Antibody variants against sirohydrochlorin cobaltochelatase

The surface that this antibody Fv covered on sirohydrochlorin cobaltochelatase was made of two helical stretches, their neighbouring loops and a little of one strand. It mixed acidic and basic side chains with exposed backbone and a few hydrophobic residues. All structures and binding outcomes here were computed rather than measured.

The target sequence was: MLGVLLVLHGSKIPEWKDVGIKYAEYLSRYFNLVEFGFLEFNKPTLSEALSNLLAKGANKIVVVPLLFATGTHFKRDIPRLLGIDGDEKKIQYMGKEIEIIIADPLGFDEKIGEVLVKRVNETYNKNY

The starting antibody was: VH: QVQLVQSGAEVKKPGASVKVSCKASGYTLSDFQMHWVRQAPGQGLEWMGRINVVIGMKKYAPRLQDRVTMTRDTSTSTVYMELSSLRSEDTAVYYCAREELTGILYWGQGTTVTVSS VL: DVVMTQSPLSLPVTLGQPASISCKSSQSVVDSNGDNYLNWFQQRPGQSPRRLIYWASDRDSGVPDRFSGSGSGTDFTLKISRVEAEDVGVYYCMQDYRSPFTFGQGTRLEIK

Modelled complex:
């Protein structure tokens, strides 16, 4: 059973949790088991989110970073927080084999670019 | 500031068990792994295993997996390592070590365990 | 298991002179992204280990810049550009790419 773990960076600034909830709700229109977790500063943690997916019966986890960073550190940080060795994709938890695969971060995507254009136009139109 | 404080020195006989505690203070408990590493007198460092302090997921060194048990108590911010069926070669200083995003970074002060007849 | 082999095991150095410690792994400790899972620890007499270097070449905060790490794949080096009296101790490399995590045998740095 597929579980989706949406990963957010987190922040001490309010409202980041609300963004996570909205994107998790969006993903829930397409996937049955969706949880979100934060790298830092906020709850739930990644381990808490993973634990919730496993409790609901997920045994194949796709970890989806809602991050723009395209580099090596998210690929190092997420596995360390979950207790996964480098390049490891299968772990044992409570006698079950769990497969975990980490998707690439957002990086550049034309659909994200379209949102940026929209924000520029909306802001200009409200102020000029 | 993170501090790891371990329980005091132990003297055990062969065949007994020992349970060492590691309490975190200066609190930043979140998604991190607690590791245990031991050092026999005059010898190098040996990794024993790790535990995810939030959900209790564990991985043990294969040499020790039949004798080591790691547990945690989130209410007291404490991790435990128990080693059973002790032998003289288990005489060592036992360290807890906290993994940060960059790997193992913070170390406890060490707990001397002496196994003798 | 990944075996980590350090050389030399004993390193007497004159104060102010450079020192170099080699660490070789029996298998690659590089992930598919090119990241080297190699750490260097210092253990002063009577103390717990202290990390100096992570990811082969990144220096921890508070570590003097006379310490530097280099290398990739299976061959790594820790260098001290000018040894000071406080550098006395044992130095360990460690891989954290694949469990069980493993340390080198240690290199004892001594002042002549």
């Amino acid at each position: 059973m597929l579980g989706v773990l949406l990963v957010l960076h987190g922040s001490k600034i309010p409202e980041w949790k609300d963004v996570g909830i909205k994107y998790a709700e969006y993903l829930s229109r397409y996937f049955n088991l969706v949880e979100f977790g934060f790298l830092e500063f906020n709850k739930p943690t990644l381990s808490e989110a993973l634990s919730n997916l496993l409790a609901k019966g997920a045994n194949k986890i796709v970890v989806v970073p809602l991050l723009f960073a395209t580099g090596t550190h998210f690929k190092r940080d997420i596995p360390r927080l979950l207790g996964i060795d480098g390049d490891e994709k299968k772990i044992q938890y409570m006698g079950k084999e769990i497969e975990i695969i980490i998707a690439d971060p957002l990086g550049f995507d034309e659909k994200i670019g379209e949102v940026l254009v929209k924000r520029v136009n909306e802001t200009y139109n409200k102020n000029y | 500031q993170v501090q790891l404080v371990q329980s005091g020195a132990e003297v055990k006989k062969p065949g007994a068990s020992v349970k060492v505690s590691c309490k975190a203070s200066g609190y930043t408990l979140s998604d991190f792994q607690m590791h245990w590493v031991r050092q026999a007198p005059g010898q190098g460092l040996e990794w024993m295993g790790r535990i995810n302090v939030v959900i209790g997921m564990k991985k043990y060194a294969p040499r020790l997996q039949d004798r080591v048990t790691m547990t945690r108590d989130t209410s007291t911010s404490t991790v435990y390592m128990e080693l059973s069926s002790l032998r003289s070669e288990d005489t060592a200083v036992y360290y807890c070590a906290r993994e940060e995003l960059t790997g193992i970074l913070y170390w406890g002060q060490g707990t001397t365990v002496t196994v003798s007849s | 298991d990944v075996v980590m082999t350090q050389s030399p095991l004993s390193l007497p150095v004159t104060l102010g002179q450079p020192a170099s410690i080699s660490c070789k792994s029996s298998q690659s400790v590089v992930d598919s992204n090119g990241d080297n899972y190699l750490n260097w620890f210092q253990q002063r007499p009577g103390q717990s280990p202290r990390r100096l270097i992570y990811w082969a070449s990144d220096r921890d905060s508070g570590v003097p810049d006379r310490f530097s790490g280099s290398g990739s794949g299976t061959d790594f080096t820790l260098k001290i550009s000018r040894v000071e009296a406080e550098d006395v101790g044992v130095y360990y490399c460690m891989q954290d790419y694949r469990s069980p995590f493993t340390f080198g045998q240690g290199t004892r740095l001594e002042i002549k």

Numbering ran sequentially along each chain, without an antibody scheme. Binder residues are marked VH or VL, and unmarked residues belong to the target. Each step was made on the best design so far, called the reference.

We began with VL D31H and N33S. VL Asp31 sat near the like charge of Asp87, and VL Asn33 rested against Lys75. Adding these edits was predicted to tighten binding, and both entered the reference. VL His31 hydrogen-bonded to Asp87 and the Gly86 backbone and touched Lys75, while VL Ser33 met Thr72. Trading repulsion for hydrogen bonds probably helped, although neither edit was tried alone.

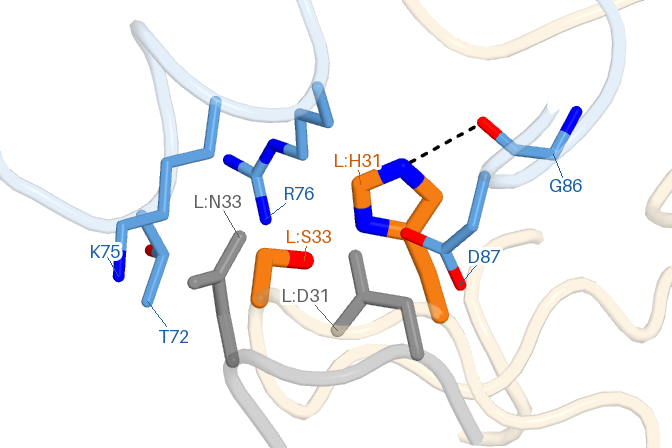
VL D31H and N33S are shown with Thr72, Lys75, Gly86 and Asp87, with old side chains gray, new ones orange and target residues blue. In every panel, a dashed line is a polar contact in that particular model; some don't hold up in repeat predictions, and the text doesn't count them.

Next, VL Y37F removed the hydroxyl from a tyrosine lying against Arg76. Computed affinity held, and the reference stayed. The phenylalanine touched both Arg76 and Arg80, suggesting that the ring was enough for this contact.

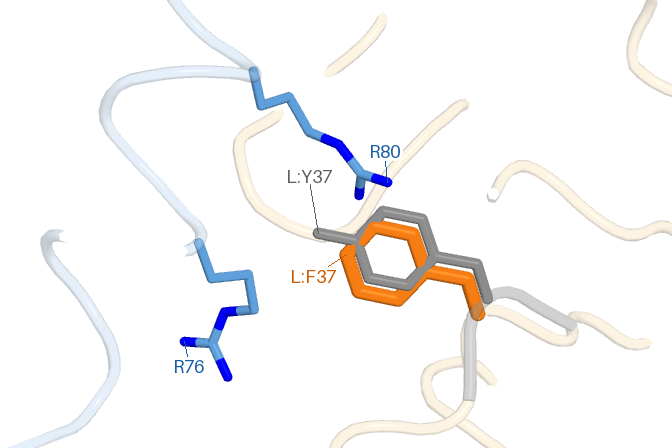
VL Y37F is shown with Arg76 and Arg80.

VH D31T replaced an aspartate that hydrogen-bonded to Thr45, Ser47 and the backbone of Leu46 and Ser47. The edit was unfavorable for predicted binding. Threonine only grazed Leu81, and VH Glu99 lost its salt bridge to Arg80. A carboxylate suits the exposed backbone amides at the start of a helix, and threonine apparently could not substitute.

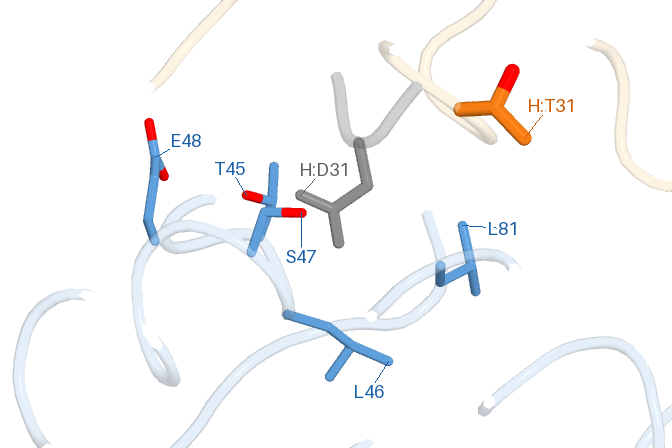
VH D31T is shown with Thr45, Leu46, Ser47 and Leu81.

VL R98K exchanged an arginine that had no steady contact with the target. The variant's predicted affinity matched the reference, which was kept. Lysine made no lasting contact either, and it preserved the charge, which probably explained the tie.

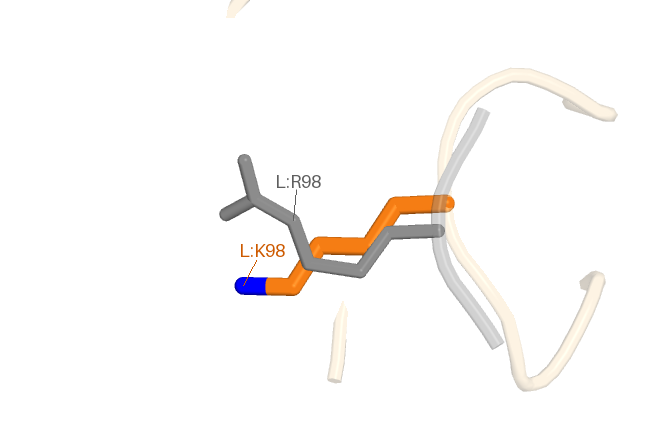
VL R98K is shown with no target residue near enough to draw.

The next step combined VH D31Q, Q33D and T102Y. The aspartate held Thr45 through Ser47, the glutamine lay against Gly83, and the threonine brushed Arg80. Together the edits were expected to weaken binding. VH Gln31 bonded to the backbone of Phe38, Leu39 and Leu46, and VH Tyr102 to Thr72, but VH Asp33 found no stable partner. The new bonds perhaps failed to repay those lost at Ser47 and Gly83.

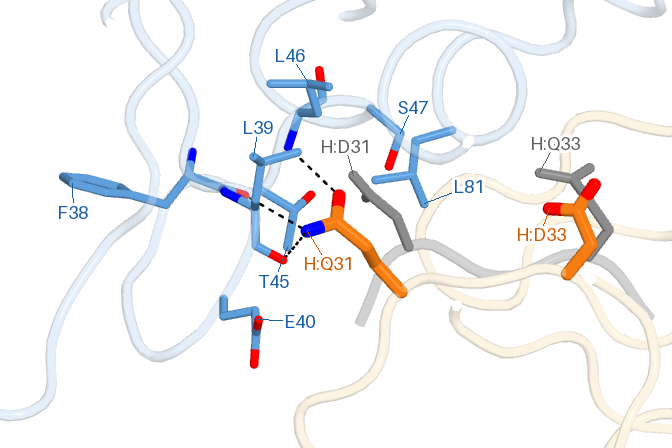
VH D31Q and Q33D are shown with Phe38, Leu39, Thr45, Leu46 and Ser47.

Then came VH L29I with VL R98K and F101W. The leucine grazed Lys43, the arginine had no steady partner, and the phenylalanine leaned on Asp85. As a result of these edits, predicted affinity increased, and all three were carried forward. VL Trp101 hydrogen-bonded to Asp85, while VH Ile29 and VL Lys98 made only glancing contacts. The indole's hydrogen-bond donor was a plausible cause, but its effect was not isolated.

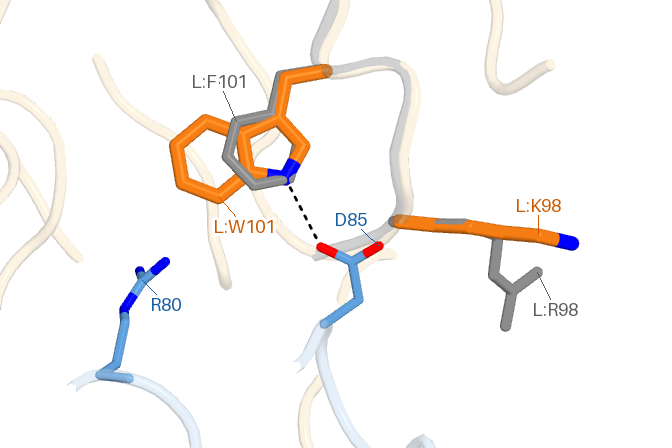
VL F101W and R98K are shown with Arg80 and Asp85.

VH Q33M was tried with VL H31Y and Y37E. The glutamine bonded to the Leu81 backbone, the histidine to Gly86 and Asp87, and the tyrosine lay against Arg76 and Arg80. The combination was strongly unfavorable for modelled binding. VL Glu37 formed salt bridges with both arginines, but VH Met33 and VL Tyr31 kept none of those hydrogen bonds, a loss that seemingly outweighed the added charge pairs.

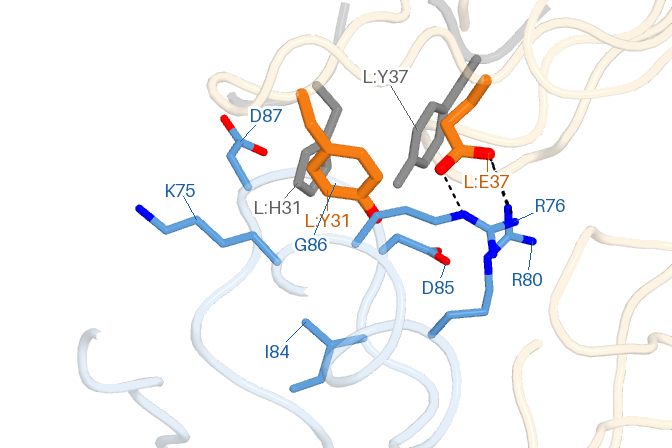
VL H31Y and Y37E are shown with Arg76, Arg80, Gly86 and Asp87.

VH F32Y and E99Q changed a phenylalanine touching Leu81 and a glutamate paired with Arg80. This variant showed a loss of predicted affinity. VH Tyr32 had no steady contact, and the neutral VH Gln99 scarcely reached Arg80. Either the missing salt bridge or the missing hydrophobic contact could have been responsible.

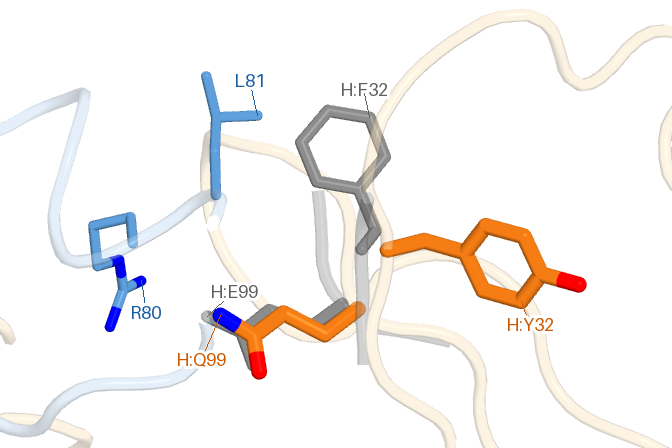
VH E99Q and F32Y are shown with Arg80 and Leu81.

VH Q33E and N52I replaced side chains that hydrogen-bonded to the Leu81 backbone and to Ser47, respectively. Adding them was predicted to make binding far weaker. VH Glu33 only skimmed the surface, VH Ile52 rested on Gly83, and VH Asp31 lost bonds to Thr45 and Leu46. Removing both amides probably unsettled a wider polar network.

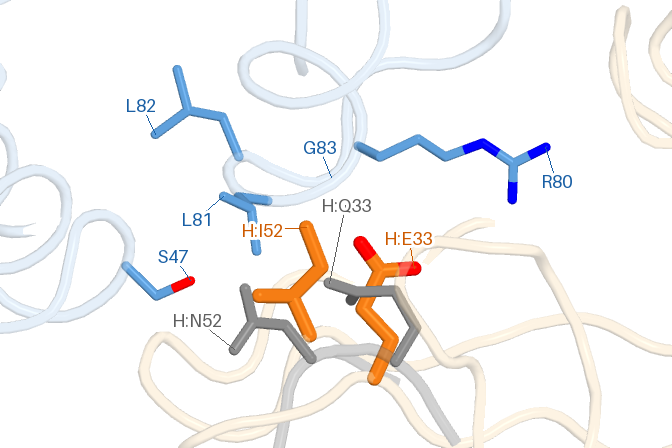
VH Q33E and N52I are shown with Ser47, Arg80, Leu81 and Gly83.

VL Y97L altered a tyrosine that covered Gly86 and Asp87 and hydrogen-bonded to both. With this edit, computed affinity decreased. Leucine kept only the backbone bond to Gly86, so the ring's packing and the hydroxyl's bond to Asp87 probably mattered.

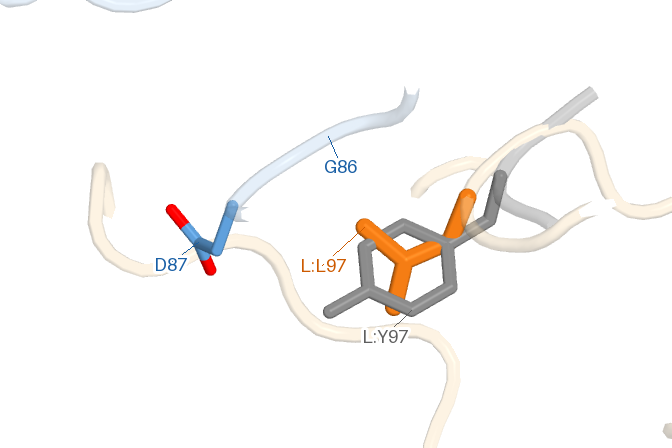
VL Y97L is shown with Gly86 and Asp87.

VH Q33E was then made alone, at the glutamine that bonded to Leu81 and touched Gly83. It was unfavorable for predicted binding. Glutamate barely reached Gly83, and VH Asp31 lost bonds to Leu46 and Ser47. The likely reason was that a carboxylate cannot donate a hydrogen bond to a backbone carbonyl.

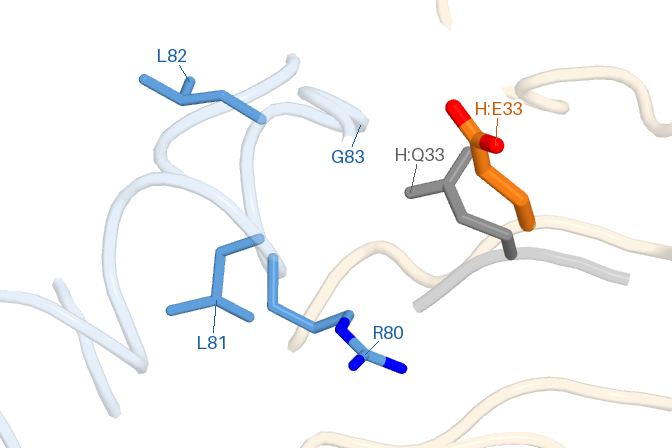
VH Q33E is shown with Arg80, Leu81, Leu82 and Gly83.

VH L101Y came with VL D35E. The leucine contacted Asp77 and Leu81, with a backbone bond to Arg80, and the aspartate paired with Arg76. Predicted affinity came out about level, so the reference stood. Both replacements preserved those interactions, and their extra size apparently added little.

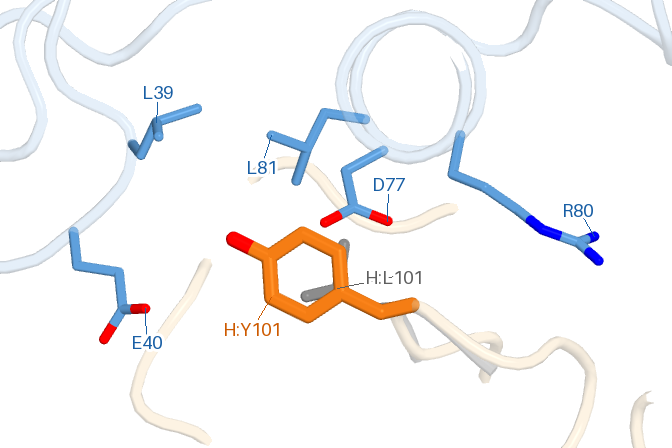
VH L101Y is shown with Leu39, Glu40, Asp77, Arg80 and Leu81.

Another step joined VH Q33S and E99Y with VL Y37W. The old residues supplied, in turn, the Leu81 backbone bond, an Arg80 salt bridge, and packing against Arg76 and Arg80. These edits were expected to weaken binding greatly. The antibody could not be placed on the target with confidence, so no contacts were available to explain the result.

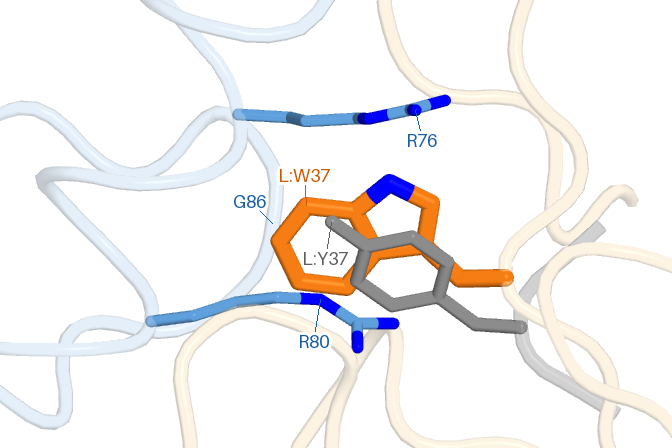
VL Y37W is shown with Arg76, Arg80 and Gly86.

VL H31Y on its own replaced the histidine that touched Arg76 and bonded to Gly86 and Asp87. As a result, predicted affinity fell sharply. Tyrosine met Pro79 and still bonded to the Gly86 backbone, but lost Asp87. The larger ring probably could not engage both partners at once.

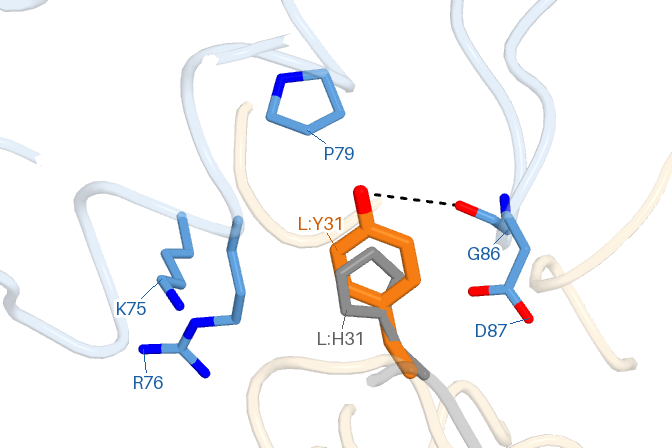
VL H31Y is shown with Arg76, Pro79, Gly86 and Asp87.

VH L101W enlarged the leucine lying against Asp77 and Leu81. The edit was slightly favorable for computed binding and entered the reference. Tryptophan kept both contacts, reached Leu39 and hydrogen-bonded to Glu40, which VH Thr28 now also engaged. That reach, which tyrosine had lacked, may have been partly offset by the loss of the bond between VH Gln33 and Leu81.

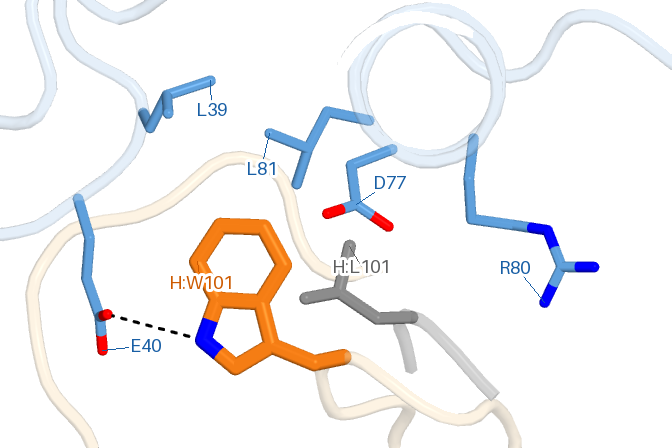
VH L101W is shown with Leu39, Glu40, Asp77 and Leu81.

VH F32I and E99D were combined with VL Y37E, at positions touching Leu81, Arg80 and Arg76, respectively. The variant lost predicted affinity. VH Asp99 paired with Arg80 and VL Glu37 with both arginines, but VH Ile32 had no steady contact and VH Thr28 let go of Glu40 and Phe41. The salt bridges apparently did not make up for those losses.

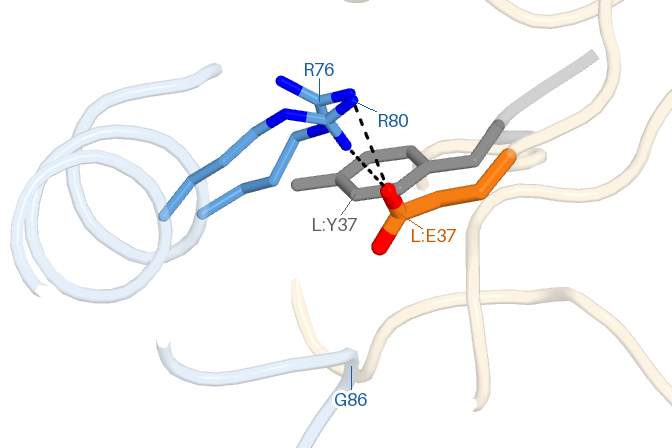
VL Y37E is shown with Arg76, Arg80 and Gly86.

The best design overall carried VH L29I and L101W together with VL D31H, N33S, R98K and F101W. Its predicted binding ranked far above that of the start, and its interface was modelled with confidence.

Its sequence was: VH: QVQLVQSGAEVKKPGASVKVSCKASGYTISDFQMHWVRQAPGQGLEWMGRINVVIGMKKYAPRLQDRVTMTRDTSTSTVYMELSSLRSEDTAVYYCAREEWTGILYWGQGTTVTVSS VL: DVVMTQSPLSLPVTLGQPASISCKSSQSVVHSSGDNYLNWFQQRPGQSPRRLIYWASDRDSGVPDRFSGSGSGTDFTLKISRVEAEDVGVYYCMQDYKSPWTFGQGTRLEIK

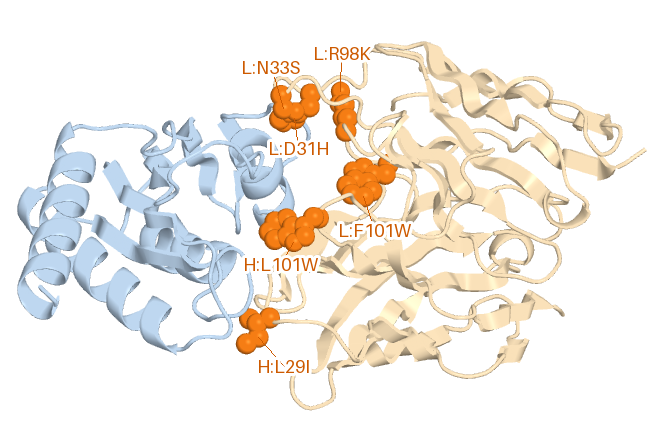
The whole final complex is shown with the target pale blue, the binder pale orange and side chains that differ from the start as orange spheres.

Taken together, the predictions favored well-matched hydrogen bonds. Along the acidic loop from Asp85 to Asp87, they preferred histidine at VL 31 and tyrosine at VL 97, with tryptophan at VL 101 supported only as part of a group. Against Thr45 through Ser47 they preferred aspartate at VH 31, and beside the Leu81 backbone, glutamine at VH 33. Tryptophan at VH 101 gave a slight advantage, and either tyrosine or phenylalanine served at VL 37. Combined edits also argued, less directly, for keeping VH Phe32, VH Asn52 and VH Glu99.

The predictions disfavored an acid at VH 33, threonine at VH 31, tyrosine at VL 31 and leucine at VL 97. They also cautioned against adding salt bridges to Arg76 and Arg80 while giving up packing and hydrogen bonds elsewhere.